# A nanobody against a Nocardia NIPSNAP family protein

A tyrosine lies between two arginines on a β-strand of the target, a NIPSNAP family protein from Nocardia. This strand, together with nearby helices and loops, forms the site examined here. All structures and binding changes are computational predictions rather than observations.

Target sequence: MITCVVEYVIDPAKIEAFEQFGRRWMELVQRHGGVHHGYFLPGEGASDKAMALFSFDSLSAYEQYRKLFGVDPDFIAADRIRDESGCVLRYDRTFMRPMLPDQD

Starting nanobody: QVQLQESGGGLVQTGGSLRLSCKASGRTFFIEVMAWSRQAPGKQREFVASISFDGSKKYYSGSVKGRFTVSRDNAKETVYLQMNDLKPEDSAVYYCAASEGWSRRFSDDGDYYWGRGTQVTVSS

Modelled complex:
């Protein structure tokens, strides 16, 4: 299992558009074989930082998922929210091994 | 561990065309954006064009918009810069760059992998 950590710098004035963007992407990840762990929005401190975490079984599974970007109409529509609103100023992705609390 | 290799530079007359290529090798699946920058003698390096990894989003500086086209080969880790209607002020060393991050605003001060550059010289 591999987890993608996305670190965003957002425009705080456009937080509602960013929330819409995040909701669409959570649906897309879940629909296409991933597990989305949520979006994390500004609370206290910096007003322009956000994060999203989602996982796939492997990097190979993630690479197959990425083939839909720029091709699938639902992915294009989700990207349009960001592109038209300008809610995301930049982002970076880091792929990490999850070490989650023991549920057993 | 991404290496970038530019090719296709050379000498061309004003009004001519060149096509630059940049091949990426190594662990390239992390790349979000590939870009072209250029630096003329005595000047700061400047952004020319960029393309998203899926080829769907392309950006150009104002000085080259309408004359230059960035593209990529989906089967190869290769990005191209088609340069048309070349002018003497386009003479520079052209650098290929790759980034794991995405930015709405493109600048050379990001955390990028850089190629060694290829010289483009446009004569009068």
């Amino acid at each position: 299992m591999i987890t993608c950590v996305v670190e965003y710098v957002i425009d705080p004035a456009k937080i509602e558009a960013f929330e819409q963007f995040g909701r669409r992407w959570m649906e897309l990840v879940q629909r296409h074989g991933g597990v989305h762990h949520g979006y994390f929005l500004p609370g206290e401190g910096a007003s322009d930082k956000a994060m999203a975490l989602f996982s796939f079984d492997s990097l190979s599974a993630y690479e197959q998922y990425r083939k839909l970007f720029g091709v699938d109409p639902d992915f294009i529509a989700a990207d349009r929210i960001r592109d038209e609103s300008g809610c995301v100023l930049r982002y970076d992705r880091t792929f990490m091994r999850p070490m989650l609390p023991d549920q057993d | 561990q991404v290496q970038l290799q530019e090719s296709g530079g050379g000498l061309v007359q004003t009004g001519g065309s060149l096509r630059l290529s940049c091949k990426a090798s190594g662990r390239t699946f992390f790349i979000e954006v590939m870009a072209w920058s250029r630096q003329a003698p005595g000047k700061q390096r400047e952004f020319v064009a960029s393309i998203s990894f899926d080829g769907s989003k392309k950006y150009y500086s104002g000085s080259v918009k309408g004359r230059f086209t960035v593209s990529r080969d989906n089967a190869k880790e290769t990005v191209y810069l088609q340069m048309n209607d070349l002018k003497p002020e386009d003479s520079a060393v052209y650098y290929c760059a790759a980034s794991e991050g995405w930015s709405r605003r493109f600048s050379d001060d990001g955390d990028y992998y850089w190629g060694r550059g290829t010289q483009v010289t446009v004569s009068s």

Residues are numbered sequentially along each chain, not by an antibody scheme. All changes are in the binder, and each candidate is built from and compared with the best design so far. The starting nanobody has no reliably modelled position on the target.

## The binder loops and the target strand

Phe30Leu + Ser56Thr, in CDR1 and CDR2, is predicted to stabilize the complex and is carried forward. A defined pose emerges, with Leu30 resting on target Phe95 and hydrogen-bonding through its backbone to target Arg93. Thr56 only grazes target Gly70. The two contributions cannot be separated.

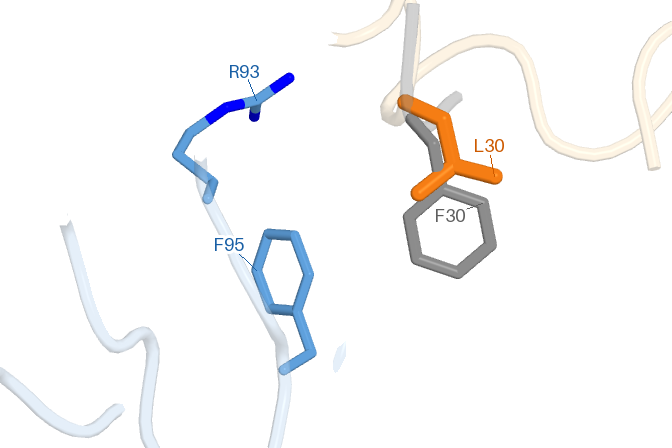
Phe30Leu near target Arg93 and Phe95, with the old side chain gray, the new one orange and target residues blue. Only one of the repeated predictions is pictured each time, with dashes for its possible hydrogen bonds; some don't hold up in repeat predictions, and the text doesn't count them.

Trp102Tyr, in CDR3, leaves computed binding about level and is not kept. The smaller ring loses target Arg82 but still lies against target Val88, Arg90 and Tyr91, and the backbone hydrogen bond to Tyr91 persists. Either aromatic seems adequate here.

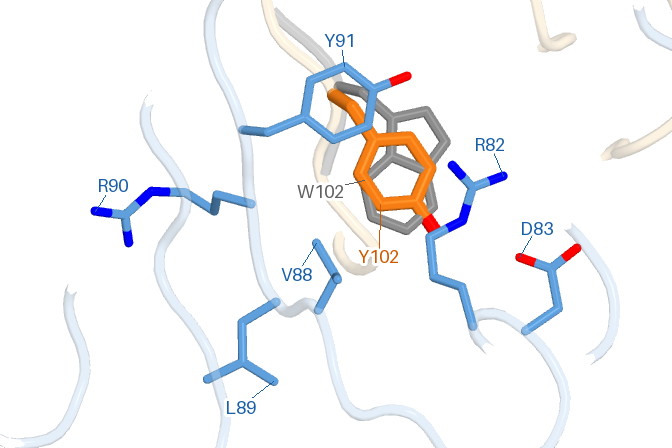
Trp102Tyr beside target Arg82, Val88, Arg90 and Tyr91.

For Glu32Gly + Arg104Ser, in CDR1 and CDR3, the predicted effect is strongly negative. The candidate has no dependable pose and is dropped. Glu32 had formed salt bridges with target Arg66 and Arg93 and a hydrogen bond with target Tyr91, none of which a glycine side chain can supply. Arg104 had packed against target Leu89 and paired with its backbone. Losing the glutamate is the likelier cause, since serine can still make backbone bonds.

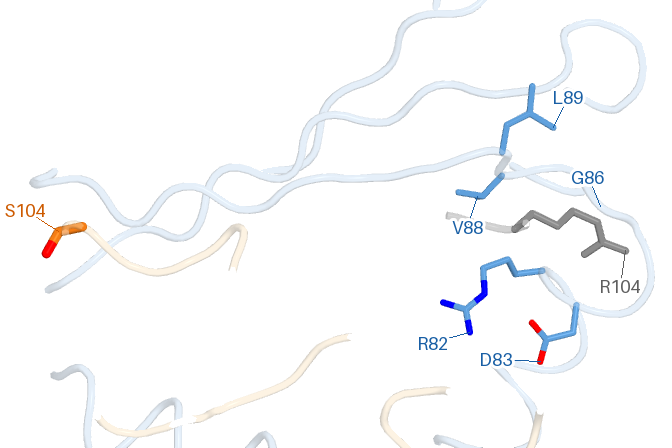
Arg104Ser, overlaid on the earlier pose, near target Val88 and Leu89.

## CDR1 and CDR2 along the target helices

With Phe53Tyr + Lys57Ser, both in CDR2, computed binding goes up, and the pair is retained. Tyr53 keeps the contact with target Arg66 and adds target Phe69. Ser57 replaces a salt bridge to target Asp83 with a hydrogen bond. Nearby, binder Asp54 and Thr56 engage target Arg82, while Leu30 leaves target Phe95. The gain may come from this wider resettling.

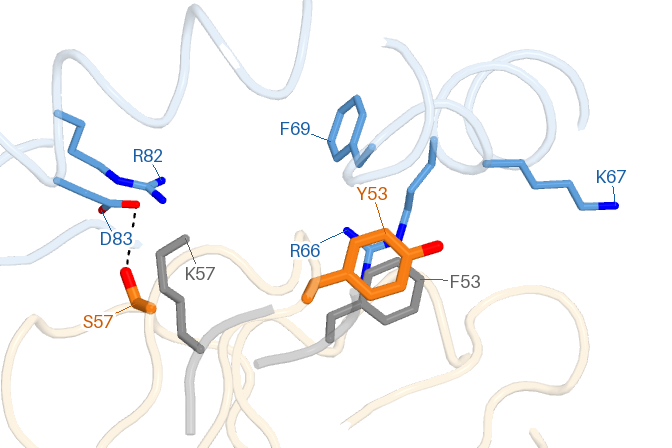
Phe53Tyr + Lys57Ser with target Arg66, Phe69, Arg82 and Asp83.

Ile31Glu + Ser57Lys is predicted to destabilize the complex greatly and is discarded. No clear pose remains. Lys57 was compatible with a pose earlier, so suspicion falls on Glu31 in CDR1. Ile31, however, had bonded to target Arg66 only through its backbone, so the contacts do not explain the loss.

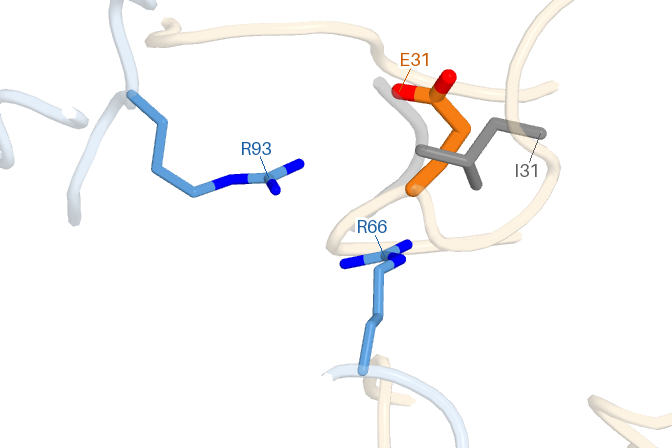
Ile31Glu, overlaid on the earlier pose, near target Arg66 and Arg93.

Computed binding goes down sharply with Arg27Leu + Phe29Asn + Leu30Ile + Glu32Leu, and this CDR1 candidate is set aside. The model cannot place it with confidence. Asparagine removes the ring that lay against target Leu59, Tyr62, Glu63 and Phe95, and Leu32 cannot pair with the two target arginines. Either loss could matter, as could the other two changes.

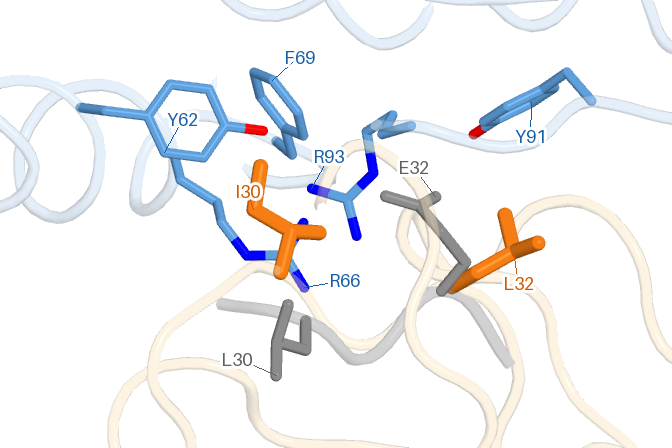
Leu30Ile + Glu32Leu, overlaid on the earlier pose, near target Arg66, Tyr91 and Arg93.

## CDR3 and neighboring contacts

The predicted effect of Gly101Thr in CDR3 is positive, and it joins the best design so far. Glycine had hardly reached target Tyr91 and Asp92. Threonine packs against target Arg90 and Asp92 and hydrogen-bonds to the latter. A small side chain with both a methyl and a hydroxyl appears well matched to this charged stretch of strand.

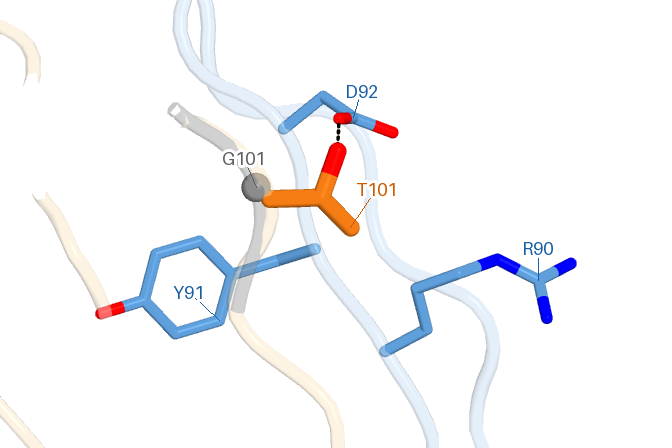
Gly101Thr beside target Arg90, Tyr91 and Asp92.

Leu30Phe + Tyr53Pro + Asp54Asn + Ser103Trp, spanning all three loops, has a large negative predicted effect and is not adopted. The pose becomes uncertain. Proline removes the ring against target Arg66 and Phe69 and restricts the backbone, while tryptophan adds bulk where Ser103 met target Arg90. Asn54 gives up a salt bridge to target Arg82, and Phe30 restores a starting residue. No single cause can be assigned.

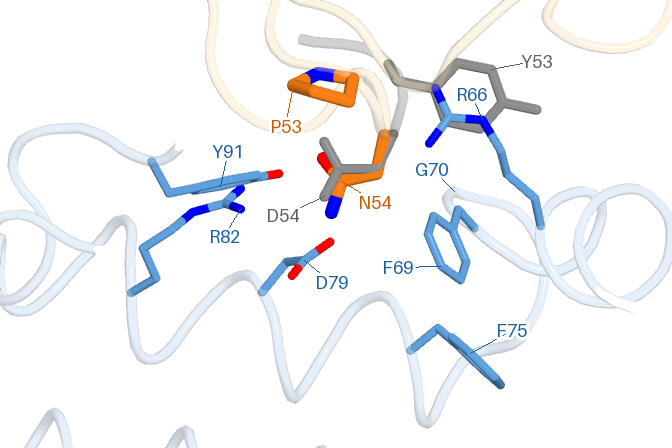
Tyr53Pro + Asp54Asn, overlaid on the earlier pose, near target Arg66, Phe69, Asp79 and Arg82.

Phe29Tyr + Arg104Pro is predicted to leave stability much the same and is not kept. Tyr29 preserves the phenylalanine's contacts and adds target Tyr62. Pro104 still touches target Leu89 but loses the hydrogen bonds to the backbones of target Leu89 and Asp83. Those bonds may be dispensable, or the two changes may offset each other.

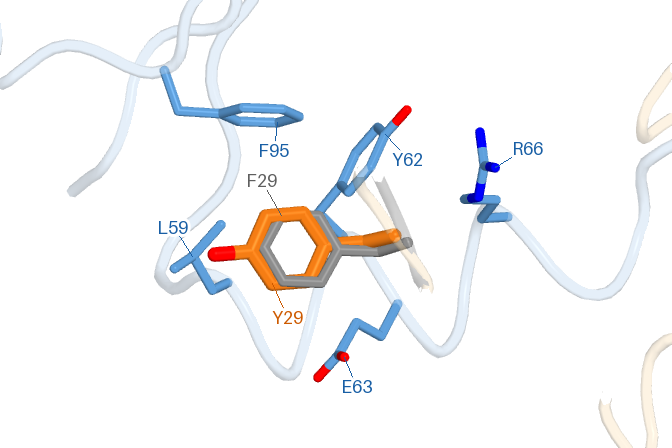
Phe29Tyr among target Leu59, Tyr62, Glu63 and Phe95.

## Around target Asp83 and the CDR1 patch

Ser57Gln has an essentially neutral predicted effect, so serine stays. By now Ser57 makes only marginal contact with target Asp83. The longer glutamine packs against it and forms a hydrogen bond, perhaps gaining little because such polar pairs compete with water.

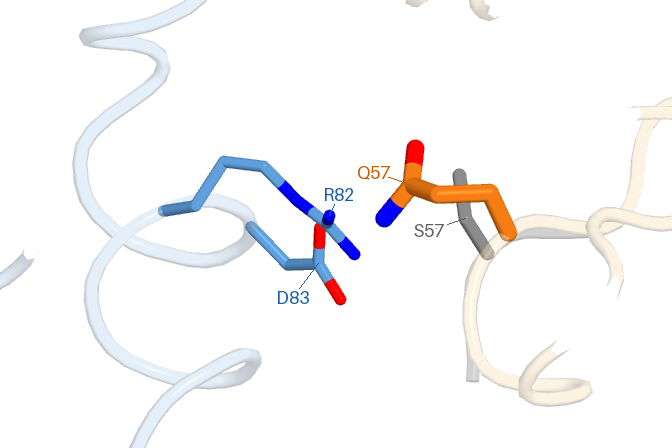
Ser57Gln near target Arg82 and Asp83.

Phe29Ile + Glu32Tyr is predicted to destabilize the complex severely and goes no further. No trustworthy pose is found. Isoleucine replaces the flat ring against target Leu59, Glu63 and Phe95, and tyrosine removes the charge between target Arg66 and Arg93. Once more a lost pose accompanies loss of Glu32, though not in isolation.

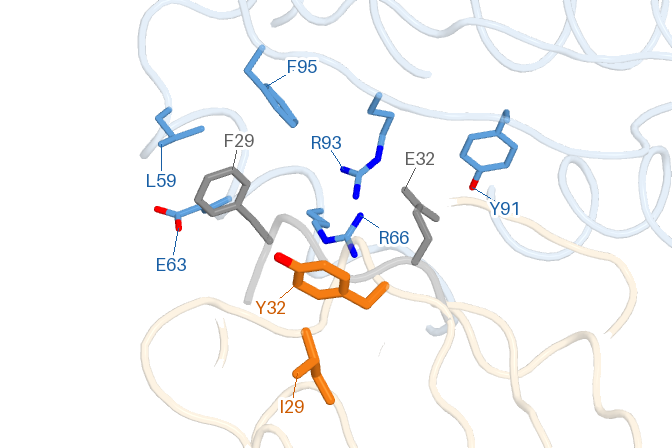
Phe29Ile + Glu32Tyr, overlaid on the earlier pose, near target Leu59, Arg66, Arg93 and Phe95.

Computed binding holds roughly steady with Ser57Asn, which is not taken up. Like serine, asparagine only brushes target Asp83, leaving the interface much as it was.

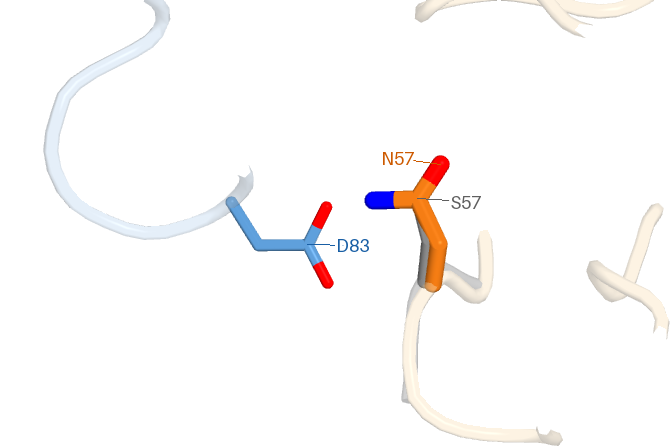
Ser57Asn beside target Asp83.

Asp54Gly in CDR2 is predicted to stabilize the complex and is carried forward. Asp54 had formed a salt bridge with target Arg82, but it also sat close to the negative charges of target Asp79 and Asp83. Glycine makes only light contacts, and binder Thr56 now packs against Asp79. Relief of repulsion, possibly helped by a more flexible turn, seems to outweigh the lost salt bridge.

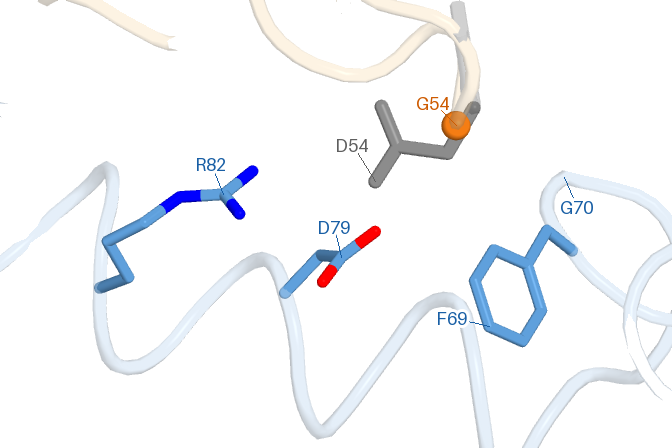
Asp54Gly near target Phe69, Gly70, Asp79 and Arg82.

## Across the three-loop surface

Computed binding goes up with Ser57Leu + Trp102Tyr + Ser107Arg + Asp108Glu, and all four changes are kept. Leu57 packs against target Asp83, and Tyr102 gains a hydrogen bond to that residue while losing target Leu89. In CDR3, Arg107 comes near the like charge of target Arg90, and position 108 remains without a lasting contact. Binder Phe29, Thr56 and Arg104 also gain contacts. Since Trp102Tyr alone was neutral earlier, the benefit may depend on the other changes.

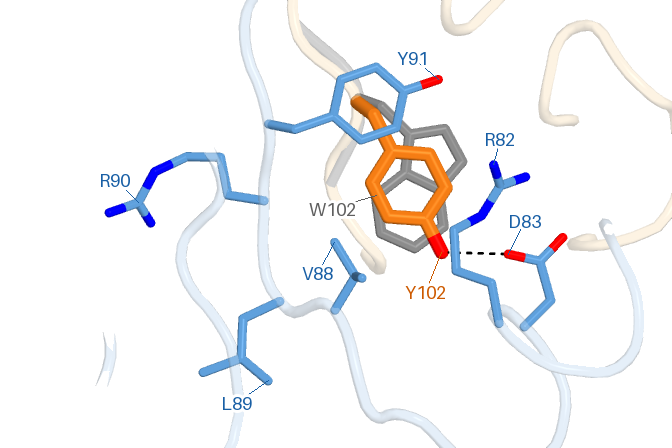
Trp102Tyr with target Arg82, Asp83, Val88, Arg90 and Tyr91.

For Phe29Tyr alone, the predicted effect is negligible, and phenylalanine stays. Both rings contact target Leu59, Tyr62, Glu63 and Phe95, although the backbone hydrogen bond to target Arg66 is lost. The added hydroxyl appears to offer no advantage.

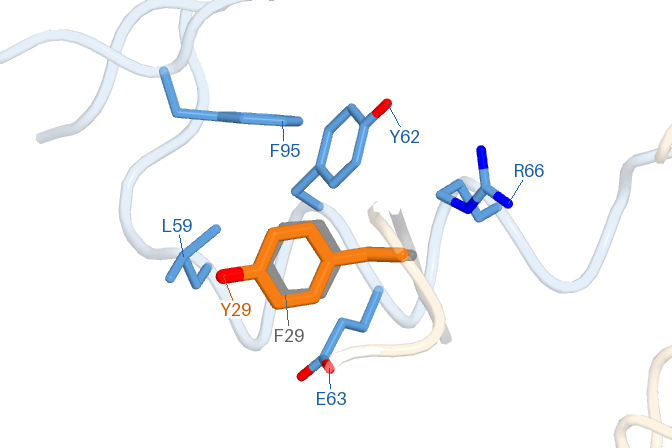
Phe29Tyr against target Leu59, Tyr62, Glu63, Arg66 and Phe95.

With Tyr53Trp + Thr56Glu + Thr101Asn + Arg104Ser, computed binding goes down steeply, and the candidate is dropped. Trp53 only skims target Arg66 and Phe69, and Asn101 loses the threonine's packing and hydrogen bond on the target strand. Glu56 gains a salt bridge to target Arg80 but brings negative charge toward the two target aspartates. Ser104 hydrogen-bonds to the backbone of target Leu89. The new polar contacts apparently fail to make up for the lost packing.

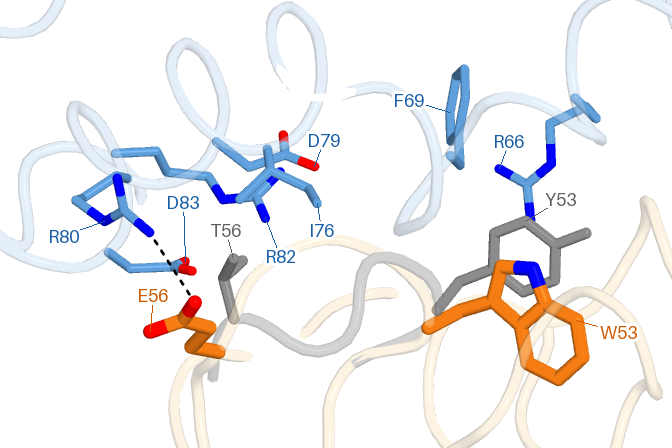
Tyr53Trp + Thr56Glu near target Arg66, Phe69, Asp79, Arg80 and Asp83.

The predicted effect of Tyr53Arg + Gly54Ser + Tyr102Asn + Arg107Ile is heavily negative, and none of the four is retained. Arg53 forms a salt bridge with target Asp79 but approaches target Arg66, Arg82 and Arg93. Asn102 holds on to target Tyr91 alone. Ser54 hydrogen-bonds to target Asp83, Thr56 loses its packing, and Ile107 has no persistent contact. Repulsion and the loss of two aromatic rings are plausible causes.

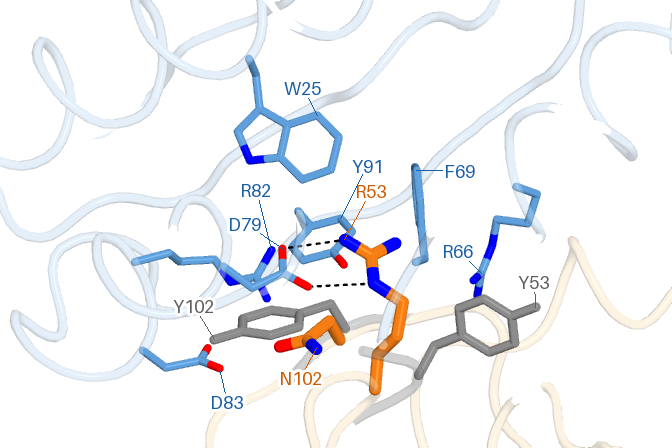
Tyr53Arg + Tyr102Asn near target Arg66, Asp79, Arg82 and Tyr91.

## The resulting interface

The best design overall carries Phe30Leu + Phe53Tyr + Asp54Gly + Ser56Thr + Lys57Leu + Gly101Thr + Trp102Tyr + Ser107Arg + Asp108Glu. Its predicted binding is far stronger than that of the start, and its interface is modelled with confidence.

Final nanobody: QVQLQESGGGLVQTGGSLRLSCKASGRTFLIEVMAWSRQAPGKQREFVASISYGGTLKYYSGSVKGRFTVSRDNAKETVYLQMNDLKPEDSAVYYCAASETYSRRFREDGDYYWGRGTQVTVSS

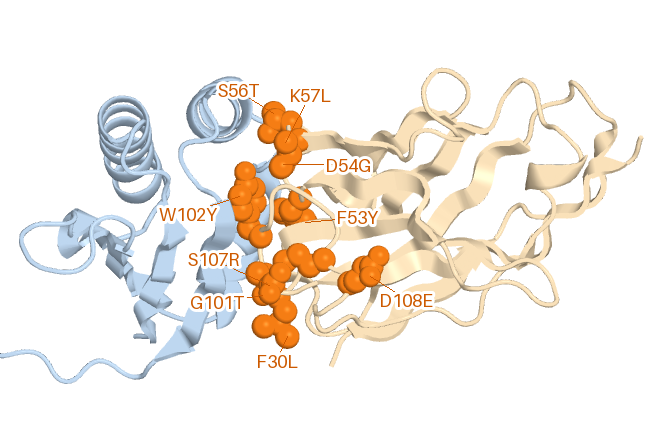
The whole final complex, with the target pale blue, the binder pale orange and side chains that differ from the start as orange spheres.

## What the target wants from a binder

In CDR1, the predictions favor phenylalanine or tyrosine at position 29, against target Leu59, Tyr62, Glu63 and Phe95. They also favor glutamate at 32, meeting target Arg66, Tyr91 and Arg93, although it was only ever replaced alongside other changes. Leu30 and Ile31 contribute backbone hydrogen bonds to the same arginines.

In CDR2, the favored arrangement is tyrosine at 53 against target Arg66 and Phe69, glycine at 54, and threonine at 56 by target Asp79, Arg80 and Asp83. Position 57 accepts several side chains. In CDR3, the predictions favor threonine at 101 against target Arg90 and Asp92, and an aromatic ring at 102, whose backbone pairs with target Tyr91.

The predictions argue against an acid at 54 and, less directly, against arginine at 53 or removal of the rings at 29, 53 and 102. On this mixed-charge surface, a salt bridge is not expected to help reliably when it brings like charges together or costs close packing.